# Side-chain replacements in a nanobody against a protein-tyrosine-phosphatase

The target is a protein-tyrosine-phosphatase from Campylobacterales, possibly a single domain of it: MKSIIFVCLGNICRSSLAEGVANQRVKELGLNVKIESAGLSRYHNGEAPCALSQEIAKKHGLDISHQISQHTSEFDLGSFDLVVALDESNKKELLSMGLSNVKKLGDFGFGGKGVADLYYEPHKEEEVWEMVSVGVEKILEEMF

The starting nanobody, numbered sequentially rather than by an antibody scheme, is: EVQLVESGGGLVQAGGSLRLSCVASGIIISDERMAWYRQPPGNERDWVATIYKSRIRYADSVKGRFTVSRDNAKNTLYLQMNSLEPEDTATYYCWDKNDQIWGQGTLVTVSS

Computed backbone of the complex, before any changes:
């Protein structure tokens, strides 16, 4: 079984949404893939996904309300087939931990562009949805 | 192959308590993100609570009244429901994230 983990800073706005999109697409395609998400900061651990990410997900028929923000230390990141950073800062921190299995979501269809953090840029929710949904699709196409 | 079977539903008066069980087969519940959902009559399925690893999260509407626990030896997830209100009337489902599998549900009716 292949495995993917999405990593952003807080695990409430970006990686939470990416996990939900990936889970939905994996189910639609009948793939056997373990999907997780986590944050590089503990600040939001235990929290729900942010309201904007839940709203944009629900608009597209996706329920992420079940998620709980968690820190990357709760996983053996090196054991995943792919670690997906949401932006360059996330990628740099993951690489500094000695990981070699890291790519940015934006590498998949957006020229390496970082996914905007809705916590700070709430007006970009449609852009974030587009980048996440296209990026996840292309990741799954490359892995399968 | 993966199956989730809920039980423990029934009729209870407002202010009462019930404990629901979800017996799992084909998975090890201690390794899984497990959730409780409920579907009130004529309404959409709503998230109730999630347990994963050492973390538990509850919907605001049930926080302080409902408690999730599990018995790993019996491969069983529990939902202890206290101080029940008529608004808690619903079919309750357990859900497994990795296989995205639902149980068949157990009906809880809270009379006023």
């Amino acid at each position: 079984m292949k495995s993917i983990i999405f990593v952003c800073l807080g695990n409430i706005c970006r990686s939470s949404l990416a996990e939900g999109v990936a889970n939905q697409r994996v189910k639609e395609l009948g793939l056997n893939v373990k999907i997780e998400s986590a944050g590089l900061s503990r600040y939001h651990n235990g929290e729900a996904p942010c309201a904007l990410s839940q709203e944009i997900a629900k608009k597209h028929g996706l329920d992420i309300s079940h998620q709980i923000s968690q820190h990357t230390s709760e996983f053996d990141l090196g054991s995943f087939d792919l670690v997906v950073a949401l932006d360059e800062s996330n990628k740099k921190e993951l690489l500094s931990m000695g990981l070699s299995n890291v790519k940015k979501l934006g590498d998949f269809g957006f020229g390496g562009k970082g996914v905007a953090d809705l916590y700070y840029e709430p007006h970009k929710e449609e852009e974030v949805w587009e980048m996440v949904s296209v990026g996840v699709e292309k990741i799954l196409e490359e892995m399968f | 192959e993966v199956q989730l079977v809920e039980s423990g539903g029934g009729l209870v008066q407002a202010g009462g308590s019930l404990r629901l069980s979800c017996v799992a087969s084909g998975i090890i519940i201690s390794d899984e993100r497990m959730a409780w959902y409920r579907q009130p009559p004529g309404n959409e399925r709503d998230w109730v609570a999630t347990i994963y690893k050492s973390r538990i999260r509850y919907a605001d509407s049930v926080k302080g009244r409902f408690t999730v626990s599990r018995d790993n030896a019996k491969n069983t997830l529990y939902l202890q429901m206290n101080s029940l209100e008529p608004e808690d009337t619903a079919t309750y489902y357990c859900w497994d994230k990795n296989d995205q599998i639902w149980g068949q549900g157990t009906l809880v009716t809270v009379s006023s």

Every structure and outcome described here is a computed prediction about the interface, and none has been measured in a laboratory.

## CDR2 and the surrounding loops

The first variant makes the replacement Arg57→Lys in CDR2. The arginine lies against the target's Ala48 and Ile68 and hydrogen-bonds to the backbone of its Ser65 and Gln67. Although the charge is kept, the variant is far less likely to bind, by the model, than the starting design. No reliable binding arrangement emerges, which suggests that lysine's amine cannot bridge the backbone groups reached by arginine's broad guanidinium.

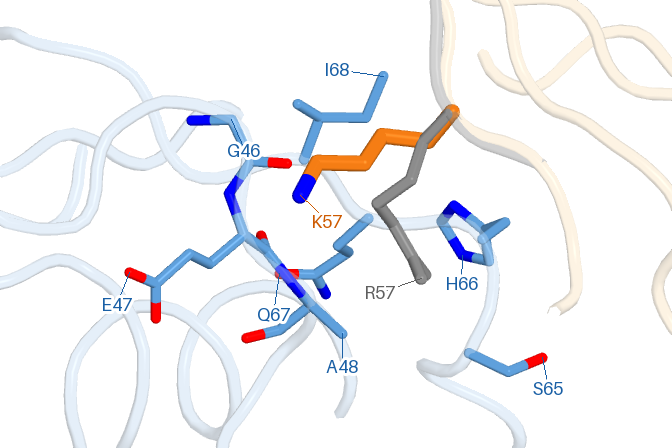
Arg57→Lys is overlaid on the earlier design's pose, with the old side chain in gray, the new one in orange and target residues, including Ala48, Ser65, Gln67 and Ile68, in blue. The close-ups each come from a single predicted structure, whose polar contacts are dashed; the discussion ignores those that don't recur across predictions.

Thr50→Val alters a CDR2 residue that hydrogen-bonds to the backbone of target His66 and rests against both His66 and Ile68. The replacement is predicted to be severely damaging, and the nanobody can no longer be placed with confidence. Valine has nearly the shape of threonine, so the missing hydroxyl is the probable cause.

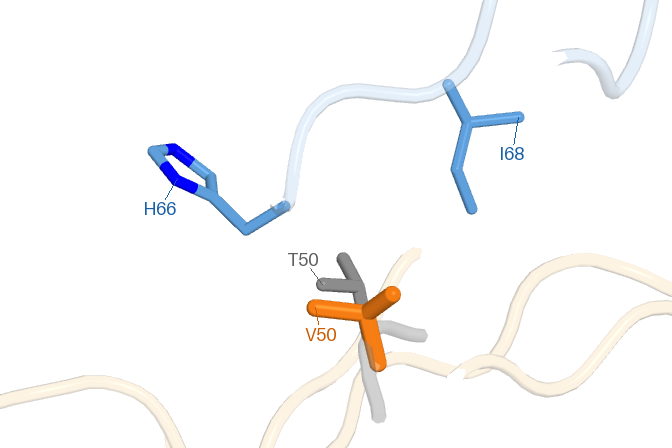
Thr50→Val is shown beside target His66 and Ile68.

In CDR3, Asn98→Met changes a residue that only grazes target Lys34. It is predicted to be tolerated, with essentially no change, and is not carried forward. The methionine meets target Met1, while binder Arg33 gains contact with target His66 and binder Lys97 forms a salt bridge to target Glu36. These additions bring no evident benefit, perhaps because position 98 is peripheral.

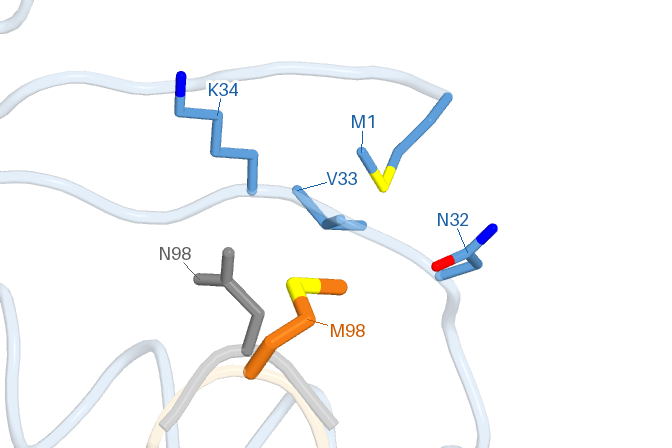
Asn98→Met appears with target Met1, Asn32, Val33 and Lys34.

The next variant combines Arg33→Leu, Thr50→Tyr and Arg57→Tyr. Arg33, in CDR1, forms salt bridges with target Glu19 and Glu36, while the other two hold the target loop from Ser65 to Ile68. The combination is computed to be highly unfavorable and yields no trustworthy complex. Blame cannot be assigned to one replacement, although positions 50 and 57 have each proved sensitive to milder changes.

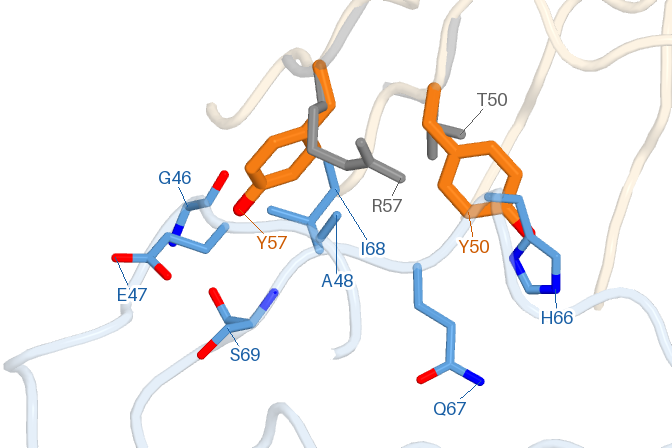
Arg57→Tyr and Thr50→Tyr are superimposed on the earlier pose, near target Ala48, His66, Gln67 and Ile68.

Arg33→Gln, Thr50→Ser and Tyr52→Phe are then made together. They affect the arginine's salt bridges, the threonine's backbone bond and a CDR2 tyrosine that hydrogen-bonds to target Glu36 and touches target Gln70. The modelled interaction gets stronger, and this variant becomes the best design so far.

Gln33 and Ser50 both hydrogen-bond to the backbone of target His66, and Phe52 lies against target Gln70 and Phe75. Elsewhere, framework Tyr37 gains a hydrogen bond to His66, and binder Lys97 gains a salt bridge to Glu36. A better-held loop and a new aromatic contact may both help, but this variant does not separate their contributions.

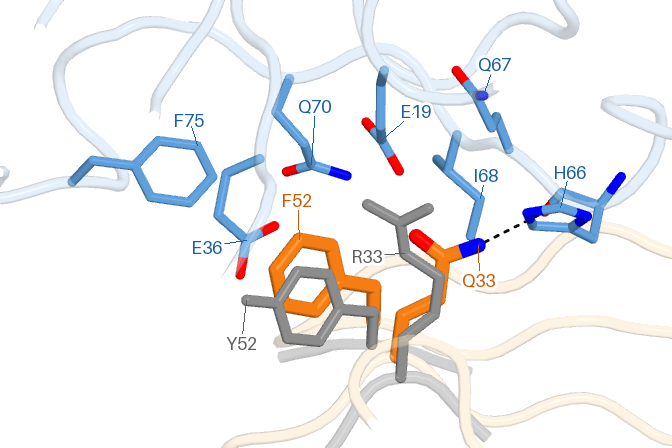
Tyr52→Phe and Arg33→Gln are shown among target Glu19, Glu36, His66, Gln70 and Phe75.

## Charged residues opposite CDR3 and CDR1

On this new background, Gln100→Asp replaces a CDR3 residue that lies along the target's helical Asn23 and Lys27. It hydrogen-bonds to the backbone of Asn23 and, through its own backbone, to Lys27. The replacement is predicted to destabilize the complex and is not kept. Aspartate forms a salt bridge with Lys27 but loses the earlier contacts, and a probably exposed ion pair seems poor compensation for glutamine's longer reach.

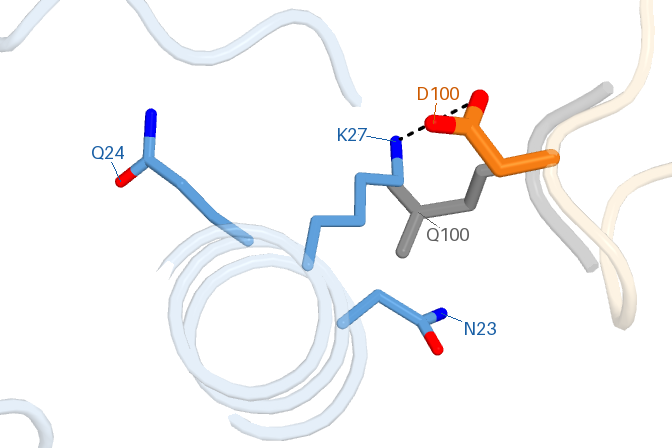
Gln100→Asp is drawn with target Asn23, Gln24 and Lys27.

Gln33→Arg restores the original CDR1 residue in place of the glutamine bonded to the backbone of target His66. By the model, binding becomes much less likely than for the best design so far. The arginine pairs with target Glu36 and hydrogen-bonds to target Gln70, while binder Lys53 trades close packing against target Glu74 for a salt bridge.

These contacts do not readily explain so large a loss, though the arginine gives up His66 and may crowd positive charge near binder Lys97. The reversal does show that glutamine is preferred to arginine in this background.

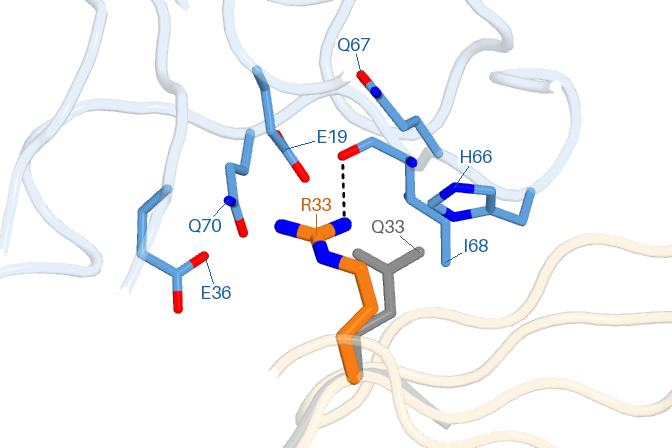
Gln33→Arg is seen with target Glu19, Glu36, His66 and Gln70.

## The His66 loop and the neighboring glutamates

Ser50→Phe puts an aromatic ring where serine bonds to the backbone of target His66 and touches target Ile68. The modelled interaction gets far weaker, with no dependable placement of the nanobody. The ring cannot supply the hydrogen bond and is probably too large for a position so close to the target's main chain.

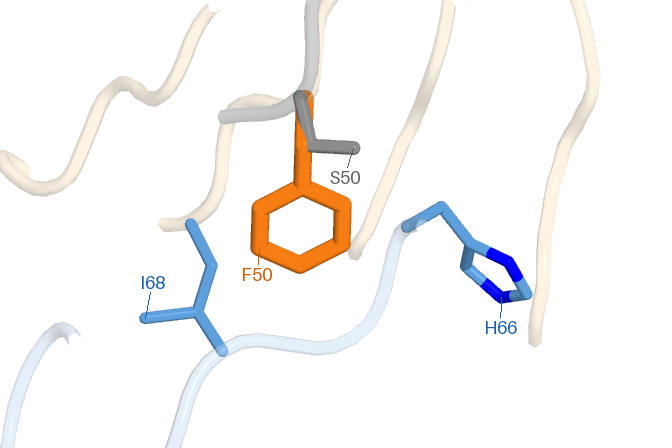
Ser50→Phe is shown next to target His66 and Ile68.

Another variant joins Ser50→Leu, Arg57→Tyr and Lys97→Tyr. Ser50 and Arg57 hold the backbone of the target's His66 loop, while Lys97, in CDR3, forms salt bridges with target Glu19 and Glu36 and bonds to the backbone of target Ile35. Together the replacements are predicted to destabilize the complex greatly. No new contacts can be trusted, and the loss of polar anchoring at any of these sites could be responsible.

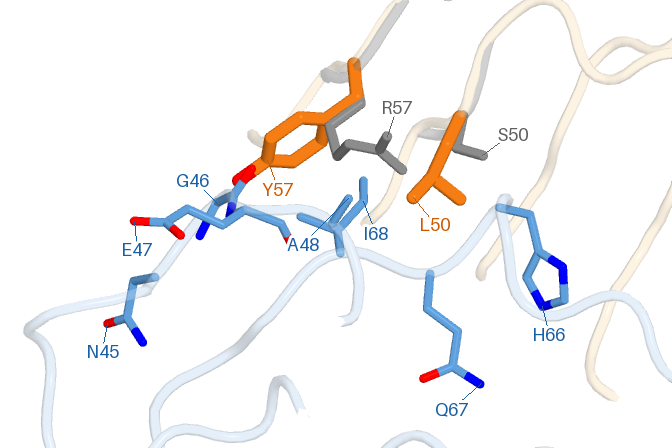
Arg57→Tyr and Ser50→Leu are laid over the earlier pose, beside target Ala48, His66, Gln67 and Ile68.

Gln33→Arg and Ser50→Thr, both at residues bonded to the backbone of target His66, are next combined with Arg55→Ile. Arg55 belongs to CDR2 and leans on target Asn45 and Ile68. This set is computed to be strongly unfavorable, leaving the binding geometry uncertain. Since Gln33→Arg is very damaging alone in the predictions, the result says little about isoleucine at position 55.

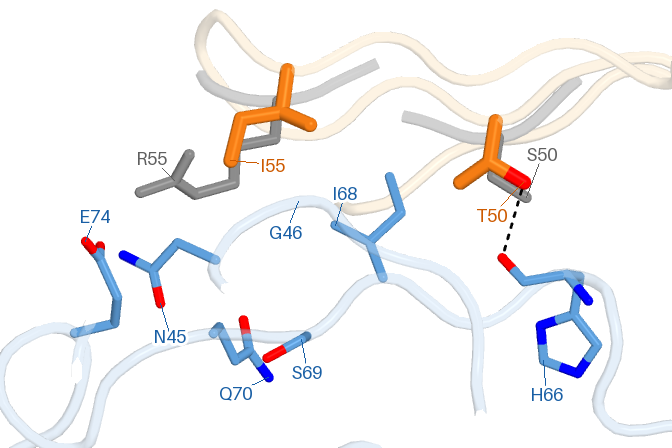
Arg55→Ile and Ser50→Thr appear with target Asn45, His66, Ile68 and Glu74.

Ser50→Asn, Arg57→Thr and Lys97→Leu together alter the side chains that bond to the target's His66 loop and pair with its Glu19 and Glu36. The variant is much less likely to bind, by the model, and adopts no convincing pose. Threonine probably lacks arginine's reach and leucine has no charge to offer, but the individual effects remain unresolved.

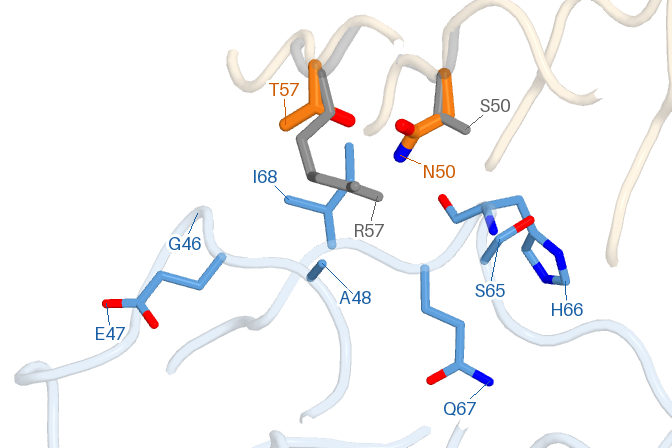
Arg57→Thr and Ser50→Asn are placed on the earlier pose, near target Ala48 and Ser65 through Ile68.

Made alone, Ser50→Asn exchanges the hydroxyl at the backbone of target His66 for an amide. It is predicted to be severely damaging, again without a well-defined complex. Polarity is apparently insufficient here, as the larger amide may be unable to hydrogen-bond within the available space.

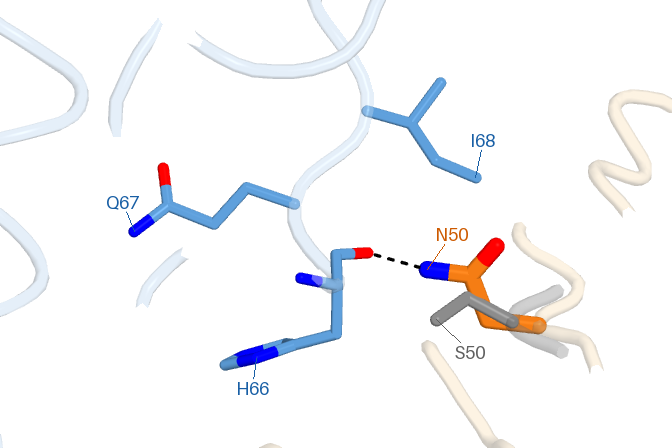
Ser50→Asn is drawn beside target His66, Gln67 and Ile68.

Ser50→Met introduces a flexible, nonpolar chain at the same contact with target His66 and Ile68. The modelled interaction becomes much weaker, and the nanobody's position is uncertain. Flexibility does not seem to make up for added bulk and a missing hydroxyl.

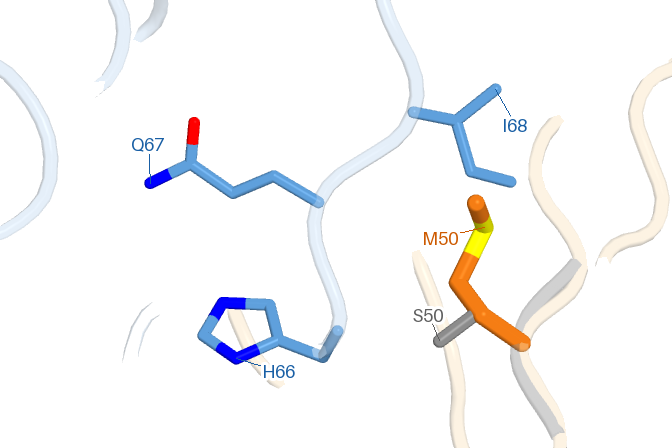
Ser50→Met is overlaid on the earlier pose with target His66, Gln67 and Ile68.

Lys97→Tyr, now by itself, replaces the residue that engages target Glu19, Glu36 and the backbone of Ile35. The change is computed to be highly unfavorable, and no credible arrangement results. The likely reason is that these neighboring carboxylates need a positive partner, a role that neutral tyrosine cannot fill and position 33 no longer serves.

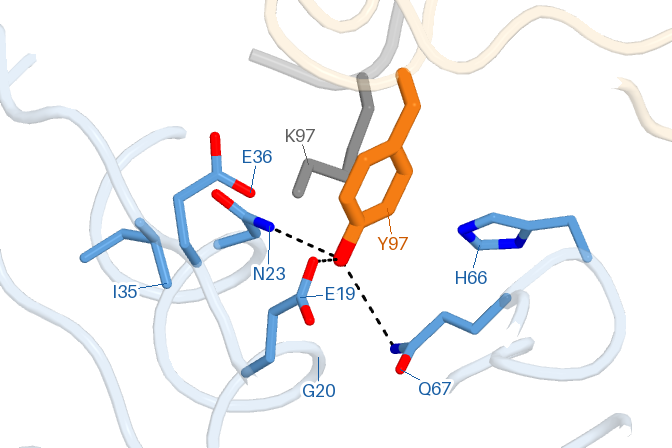
Lys97→Tyr is shown among target Glu19, Asn23, Ile35 and Glu36.

## CDR1 and CDR2 opposite His66 and Phe75

Gln33→Leu substitutes a nonpolar side chain of similar size for the amide bonded to the backbone of target His66. The replacement is predicted to be advantageous and is carried forward into the best design so far. Leucine gives up the hydrogen bond and instead nestles against His66.

Binder Trp47 and Trp95 also touch this histidine, so leucine may extend a nonpolar enclosure while costing less to remove from water than glutamine or arginine. This suggests that the tyrosines caused the loss in the earlier variant containing Leu33, although the backgrounds differ.

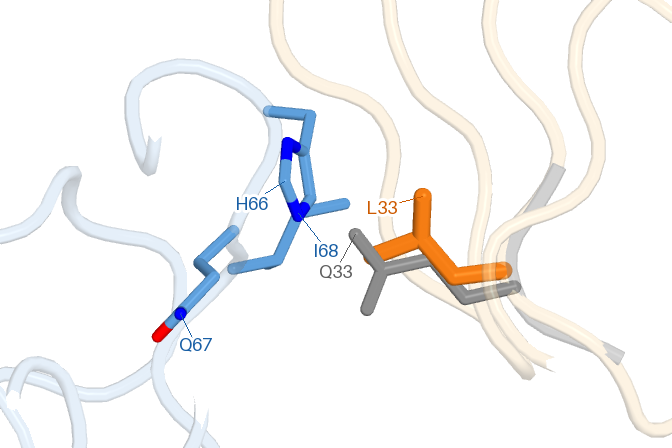
Gln33→Leu appears beside target His66, Gln67 and Ile68.

Lys53→Tyr changes a CDR2 residue that hydrogen-bonds to the backbone of target Glu74 and runs alongside Glu74 and Phe75. Relative to the Leu33 design, it is predicted to destabilize the complex severely, and no reliable contacts can be read. Lysine's slender chain and charged tip probably suit this spot beside an acidic residue better than a rigid ring does.

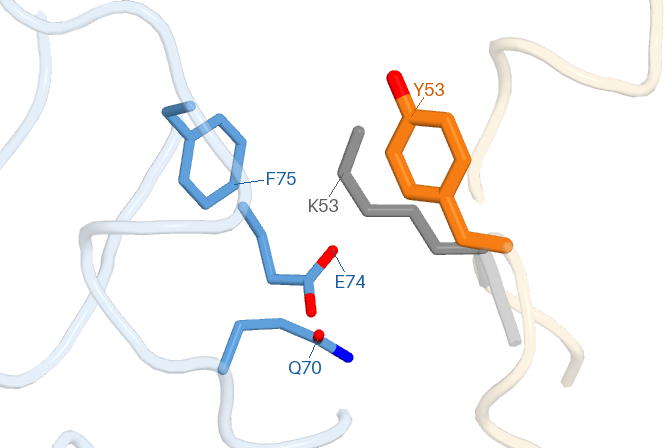
Lys53→Tyr is superimposed on the earlier pose, near target Gln70, Glu74 and Phe75.

## The interface as a whole

The best design overall carries Arg33→Leu, Thr50→Ser and Tyr52→Phe. By the model, it is far more likely to bind than the starting nanobody, and its interface is predicted with confidence.

Its sequence is: EVQLVESGGGLVQAGGSLRLSCVASGIIISDELMAWYRQPPGNERDWVASIFKSRIRYADSVKGRFTVSRDNAKNTLYLQMNSLEPEDTATYYCWDKNDQIWGQGTLVTVSS

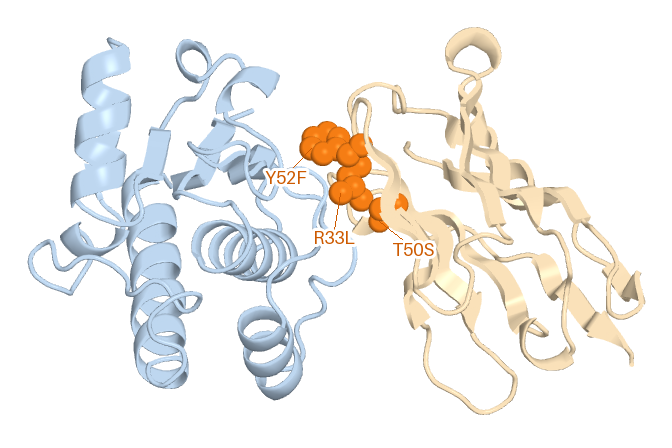
The whole final complex is shown with the target in pale blue, the binder in pale orange and the side chains that differ from the start as orange spheres.

The predictions favor a binder that holds the backbone of the target's Ser65 to Ile68 loop with precisely sized polar groups. Binder position 50 calls for a small hydroxyl-bearing residue, serine in the best design, and position 57 calls for arginine. Beside target His66, position 33 does best with leucine, followed by glutamine and then arginine. Binder Tyr37, Trp47 and Trp95 also surround that histidine, though their importance is untested.

Around this center, the predictions favor binder Lys97 at target Glu19 and Glu36, Lys53 at target Glu74 and Phe75, and Gln100 along the target helix bearing Asn23 and Lys27. Binder Phe52 fits against target Gln70 and Phe75, but its separate contribution is unknown. The changes to avoid are added bulk or a lost hydroxyl at position 50, even a charge-preserving lysine at position 57, and tyrosine in place of Lys53 or Lys97. Trading an existing fit for a new salt bridge is also computed to be unfavorable at both positions 33 and 100.